Designing a nanobody against Morchella tubulin-specific chaperone A

The target is tubulin-specific chaperone A from the fungus Morchella, a member of a protein family that helps tubulin fold.

Target sequence: MLFRLTARSLLTPRAPPTRTLASTSFSGRNPVDIKVDEISEQYAIAKDELEIAVEETEKRSIYAADDRATVREELEKLENLYRDSVSTLPAEQGEEIRRRVEQRIREFRNAVQELNKADLED

The site is a largely helical surface running from target E41 to K77, where many acidic side chains lie among a few hydrophobic ones. The binder is a 125-residue nanobody with three binding loops, CDR1 to CDR3. Both chains are numbered sequentially, without an antibody numbering scheme.

Starting binder: QVQLVESGGGSVQAGGSLRLSCVASGDTSSIRALGWFRQAPGKEREGVAALRTRSGATYYADSVKGRFTVSLDNAKNTVYLQMNSLKPEDTALYYCAAEPYGSGSGGPFGGFAYWGQGTQVTVSA

Computed backbone of the complex, before any changes:
Amino acid sequence: MLFRLTARSLLTPRAPPTRTLASTSFSGRNPVDIKVDEISEQYAIAKDELEIAVEETEKRSIYAADDRATVREELEKLENLYRDSVSTLPAEQGEEIRRRVEQRIREFRNAVQELNKADLED
Amino acid sequence: QVQLVESGGGSVQAGGSLRLSCVASGDTSSIRALGWFRQAPGKEREGVAALRTRSGATYYADSVKGRFTVSLDNAKNTVYLQMNSLKPEDTALYYCAAEPYGSGSGGPFGGFAYWGQGTQVTVSA
């Protein structure tokens, strides 16, 4: 008589899928990287506006004061995004954000302060 | 390439309002600014209003400040010009225009490289 009637009865249940690590379920984007990307995008927008405002200020364009005001608005957005990112994450993650972006933001803030001196000459 | 199609022009009496629309299509992610220009008969084309697409910053010619408003609906890729308190001197052919990144040009009305066909606005006294 034959053999084998039990082998495929699946006496060994297939193990349930192991818990997928969060990184595999969400494709590797941790909160720090997401925030740094957001900050970097806002920085690029603000920097483009700063370059325009510097050029227009040097030319004494009738639009220069408006461009300087735009830069101040974009800096405010950048500062808020940075501050919120650092304060809403655990301290270790907030410190990593600070290490990755703070120097750029500080240098940009200083450049805007220097540019704003032109408001006194207008 | 970017295509721009204006609409909303027409005739109106002084003090009236019109809203111009411009639908942008094609490679719109490459556009730094959208704007409105106008050209009256016998005059040079002049910038009227412009909007930077990423910052939302707006710029106006002095002659229209407080009367005209430019806005953008990103979902529809449509820029608008709301024209209030219209005057006979606002009579012109109005163009929608787009400034690509990298144009290297001076000021909020420089560097516009893509142009619509124009829509006529006529304001009667």
């Amino acid at each position: 008589m034959l053999f084998r009637l039990t082998a495929r009865s699946l006496l060994t249940p297939r193990a349930p899928p192991t818990r997928t690590l969060a990184s595999t379920s969400f494709s590797g984007r941790n909160p720090v990287d997401i925030k740094v990307d957001e900050i970097s995008e806002q920085y690029a927008i603000a920097k483009d506006e700063l370059e325009i405002a510097v050029e227009e200020t040097e030319k004494r364009s009738i639009y220069a004061a408006d461009d300087r005001a735009t830069v101040r608005e974009e800096l405010e957005k950048l500062e808020n995004l940075y501050r919120d990112s650092v304060s809403t994450l655990p301290a270790e993650q907030g410190e990593e954000i600070r290490r990755r972006v703070e120097q750029r933001i500080r240098e940009f803030r200083n450049a805007v302060q220097e540019l704003n001196k032109a408001d006194l000459e207008d | 390439q970017v295509q721009l199609v204006e609409s909303g022009g027409g005739s109106v009496q002084a003090g009236g309002s019109l809203r111009l629309s411009c639908v942008a299509s094609g490679d719109t992610s490459s556009i730094r600014a959208l704007g409105w220009f106008r050209q009256a008969p016998g005059k040079e084309r002049e910038g009227v209003a412009a909007l930077r697409t990423r910052s939302g910053a707006t710029y106006y010619a002095d002659s229209v400040k407080g009367r005209f408003t430019v806005s953008l609906d990103n979902a529809k890729n449509t820029v608008y010009l709301q024209m209030n308190s219209l005057k006979p001197e606002d009579t012109a052919l109005y163009y929608c225009a787009a400034e690509p990144y990298g144009s290297g040009s001076g000021g909020p009305f420089g560097g516009f490289a893509y142009w619509g066909q124009g829509t006529q606005v006529t304001v009667s006294a």

All structures and binding outcomes here are computed predictions, not measurements. Each variant makes one substitution in the template, the best binder so far.

1. G106->Q adds a polar side chain to CDR3 of the starting binder, which has no reliable pose from which to read contacts. True or false: this variant is predicted to outperform the template? True, and it becomes the template. Q106 only grazes target E56 and K59, so the gain may come from restricting a flexible, glycine-rich loop.

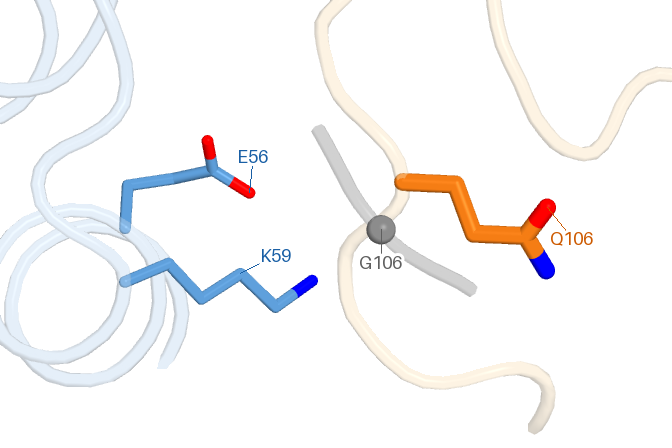
G106->Q beside target E56 and K59; close-ups show old side chains in gray, new ones in orange and target residues in blue. Throughout, dashed lines are the polar contacts of just the one model drawn; the text goes by what most predictions agree on, which may be fewer bonds.

2. S105->K replaces a CDR3 serine that rests against target E55 and E56, hydrogen-bonding to E56 and, through backbone, to E55 and K59. What does it do to the predicted strength of the complex? It weakens it greatly, and no dependable pose remains. Despite the nearby glutamates, a flexible, charged chain may sit poorly this close to target K59.

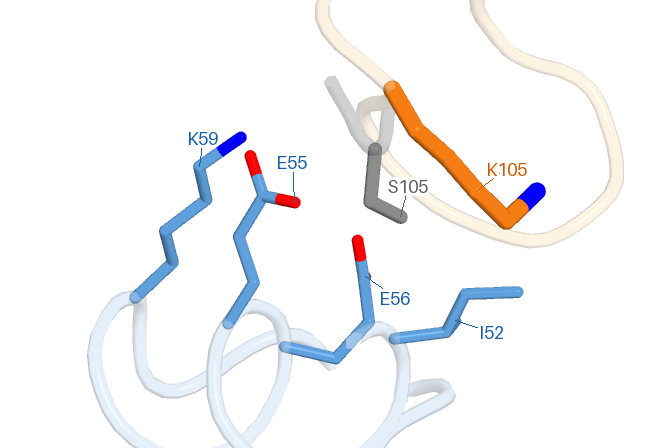
S105->K with target I52, E55, E56 and K59.

3. P108->I removes a CDR3 proline lying against target Y63. Would you say this variant is predicted to bind more tightly or more loosely than the template? More loosely, and its placement becomes uncertain. Isoleucine is also hydrophobic, so the missing ingredient is probably proline's ring shape or backbone rigidity.

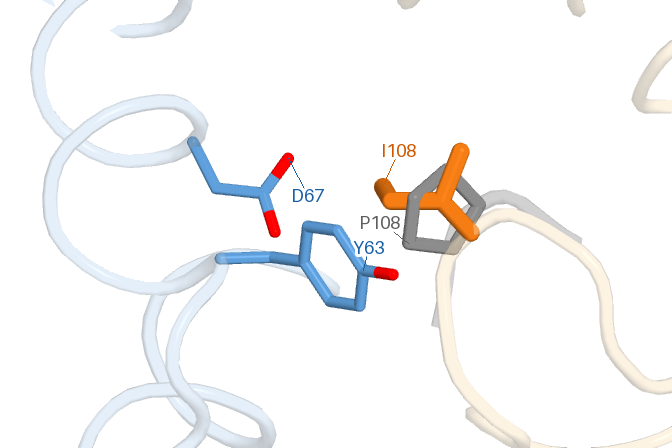
P108->I laid onto the template's pose, with target Y63 and D67.

4. Y101->R puts a positive charge in CDR3 where tyrosine just brushes target D48. True or false: the variant should beat the template in predicted binding? False, it underperforms. R101 does form a salt bridge with D48, but binder R54 loses its packing against target I45. The new charge pair apparently does not repay that disturbance.

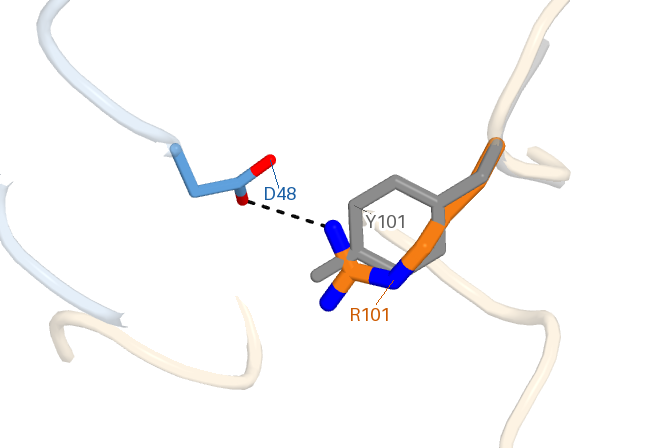
Y101->R near target D48, with the old binder laid onto the new pose.

5. R52->S shortens a CDR2 arginine that forms salt bridges with target E49 and D67 and leans on I52. How does the modelled strength of the complex respond? It changes little, and the template stays. The binder adopts a different pose, with S52 skimming target L10 and Y63, so the tie says little about whether the original pose can spare its arginine.

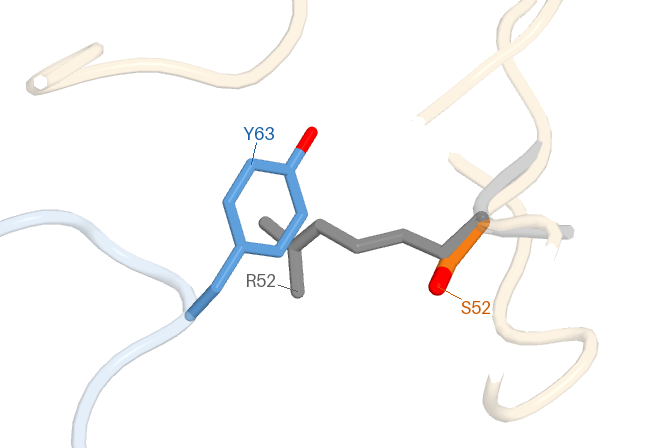
R52->S near target Y63, with the old binder laid onto the new pose.

6. R54->K swaps one positive residue for another in CDR2, where arginine lies against target I45 and pairs with D48. Is binding expected to be tighter or looser? Looser. K54 keeps the I45 contact, but the salt bridge disappears and the pose shifts. Arginine's longer reach and broader charged tip probably suit this spot better.

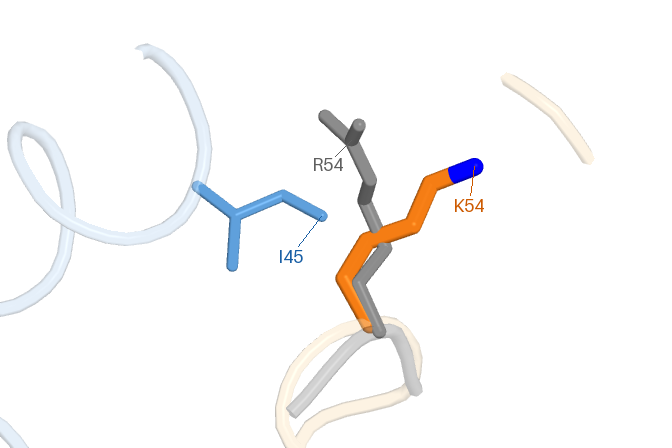
R54->K near target I45, with the old binder laid onto the new pose.

7. G104->S adds a small side chain where CDR3 lightly touches target E55. True or false: the prediction favors this variant over the template? False, it falls far behind and has no settled pose. So faint a contact does not explain the loss; the loop may need a backbone bend that glycine makes easily.

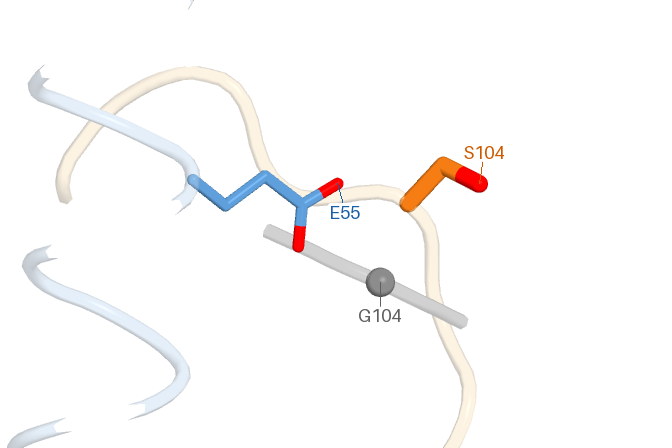
G104->S laid onto the template's pose, with target E55.

8. Y59->N replaces a CDR2 tyrosine that hydrogen-bonds to target D67. What happens to the computed strength of the complex? It rises, and this variant becomes the template, carrying Q106 and N59. N59 itself only brushes target Y63, but binder R52 now packs against target E49. The smaller residue may let CDR2 settle closer.

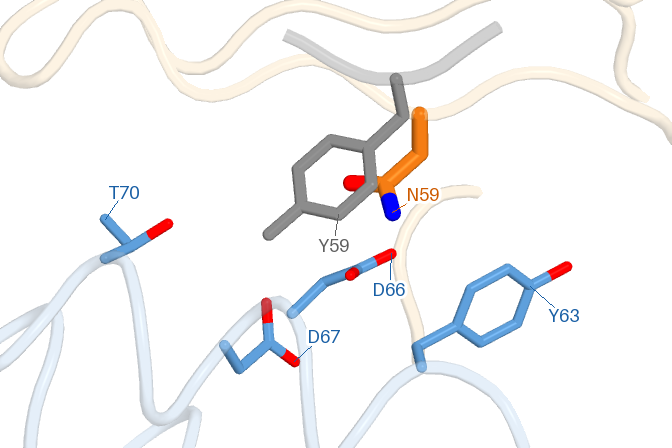
Y59->N with target Y63, D66, D67 and T70.

9. R52->K keeps the charge of the CDR2 arginine, which now packs against target E49 and I52 while forming salt bridges with E49 and D67. Would you expect tighter or looser binding in the model? Far looser, with no trustworthy pose. Lysine probably cannot span both acids as arginine's forked tip does. Serine's tie came in another pose and on an earlier template.

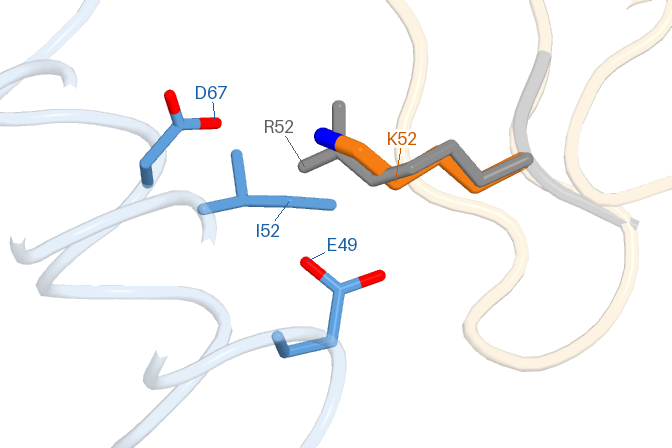
R52->K laid onto the template's pose, with target E49, I52 and D67.

10. R32->L makes a CDR1 position hydrophobic where arginine forms a salt bridge with target D48. True or false: this variant is predicted to outdo the template? False, it does much worse and cannot be placed reliably. Leucine may be unwelcome beside an acidic surface, or may alter the loop; the result does not show that the salt bridge itself is essential.

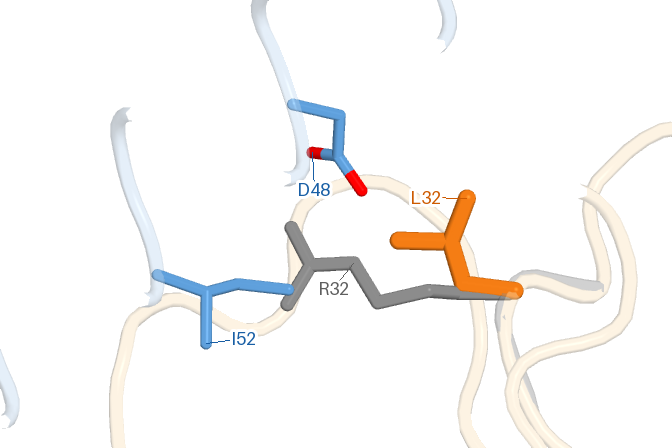
R32->L laid onto the template's pose, with target D48 and I52.

11. S55->G strips the side chain from a CDR2 serine that hydrogen-bonds to target E49 and nestles against E49 and E74. What does that do to the modelled complex? It weakens it sharply, leaving the pose unresolved. The hydroxyl likely helps anchor CDR2, and glycine may also loosen the loop.

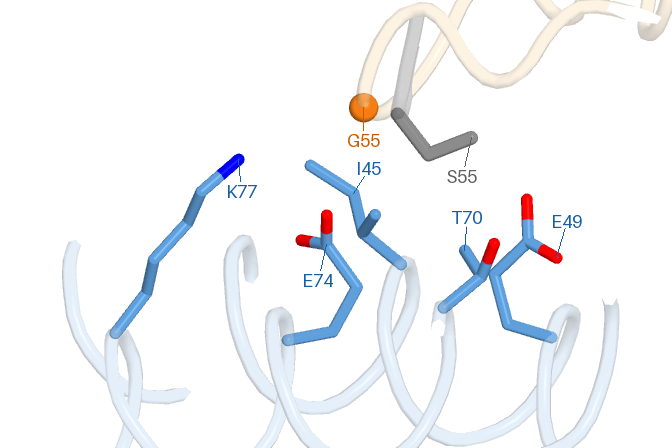
S55->G laid onto the template's pose, with target I45, E49, T70, E74 and K77.

12. R52->Y offers an aromatic ring in place of the arginine that links target E49 and D67 and lies on I52. Is the predicted grip tighter or looser than the template's? Much looser, and no clear pose emerges. Tyrosine could pack against isoleucine but cannot form salt bridges. Together with lysine, it suggests that this pose needs both arginine's charge and its shape.

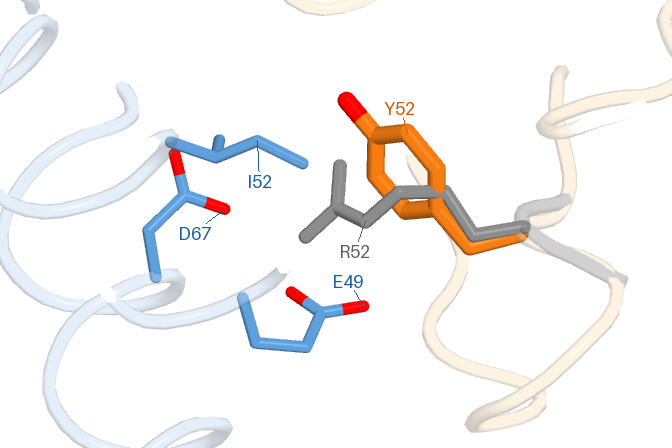
R52->Y laid onto the template's pose, with target E49, I52 and D67.

13. S55->N puts a larger polar group at the serine that touches target E74 and hydrogen-bonds to E49. True or false: the variant comes out ahead in predicted binding? False, it trails badly and lacks a convincing pose. Since glycine also fares poorly, the position seems to need a hydrogen-bond donor of serine's size and geometry.

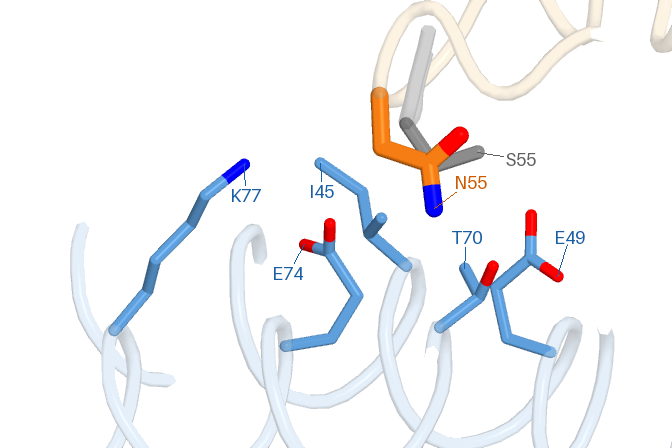
S55->N laid onto the template's pose, with target I45, E49, T70, E74 and K77.

14. P108->E places an acid where the CDR3 proline meets target Y63. What is the effect on predicted binding strength? A large drop, with no dependable pose. Like isoleucine, glutamate gives up the proline ring, and its negative charge is probably an added burden on this acidic target.

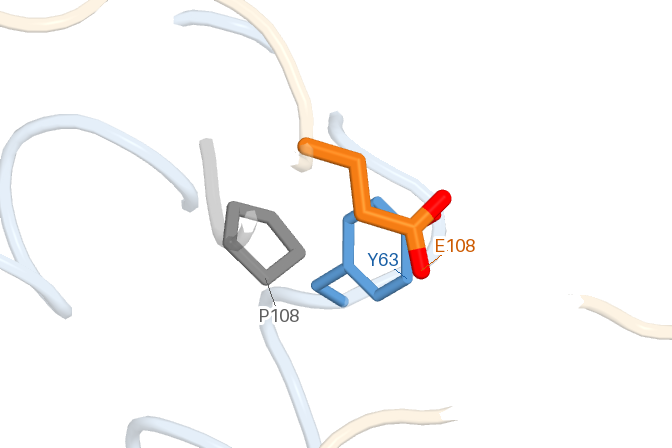
P108->E laid onto the template's pose, with target Y63.

15. S105->Y enlarges the CDR3 serine, which now packs against target I52 and E55, hydrogen-bonds to E56 and makes backbone hydrogen bonds with E55 and K59. Would you say the variant is predicted to bind more tightly or more loosely? More tightly, and it becomes the template. Y105 lies across I52, E55 and E56 and still hydrogen-bonds to E56, while binder N59 and F109 gain packing against target Y63. Position 105 loses its backbone bonds, as does binder G107 with target E56, and binder R32 loses its salt bridge to target D48. Broader packing seems to outweigh these losses, with an uncharged ring supplying a flat surface that lysine lacks.

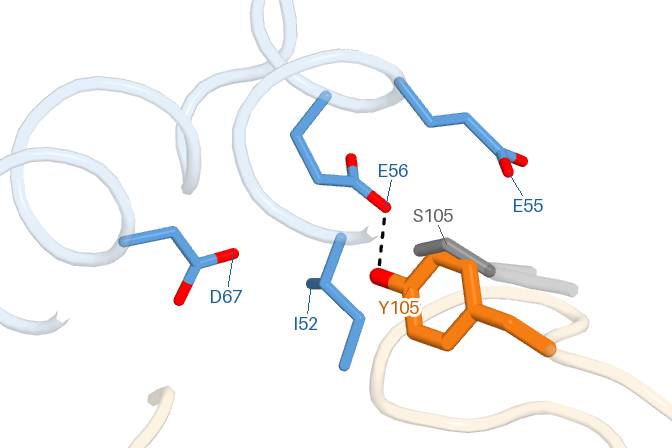
S105->Y with target I52, E55, E56 and D67.

The best design combines G106->Q, Y59->N and S105->Y. It is predicted to bind far better than the starting nanobody, with a confidently modelled interface.

Final binder: QVQLVESGGGSVQAGGSLRLSCVASGDTSSIRALGWFRQAPGKEREGVAALRTRSGATNYADSVKGRFTVSLDNAKNTVYLQMNSLKPEDTALYYCAAEPYGSGYQGPFGGFAYWGQGTQVTVSA

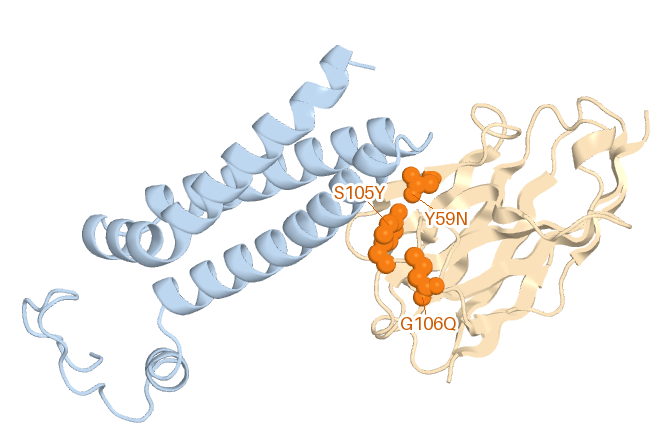
The final complex, with the target in pale blue, the binder in pale orange and side chains that differ from the start as orange spheres.

Against this target, the predictions favor precisely placed charges backed by packing. In CDR2, binder R52 bridges target E49 and D67 while resting on I52, and binder R54 lies on target I45 and, in the final pose, pairs with E41. Lysine substitutes poorly for either. Position 55 favors serine for its hydrogen bond to target E49. Position 59 favors the compact asparagine, which ends up against target Y63 and hydrogen-bonded to D67. Binder A57 adds packing on target T70, and framework K65 pairs with target D66, though neither is tested by substitution.

In CDR3, the predictions favor tyrosine at 105, covering target I52, E55 and E56, and P108 with F109 against target Y63. Glycine at 104 and glutamine at 106 may help mainly by shaping the loop. The models argue against leucine at binder position 32, against replacing P108 with a branched or acidic residue, and against adding positive charge simply because the target is acidic: both R101 and K105 lower predicted binding.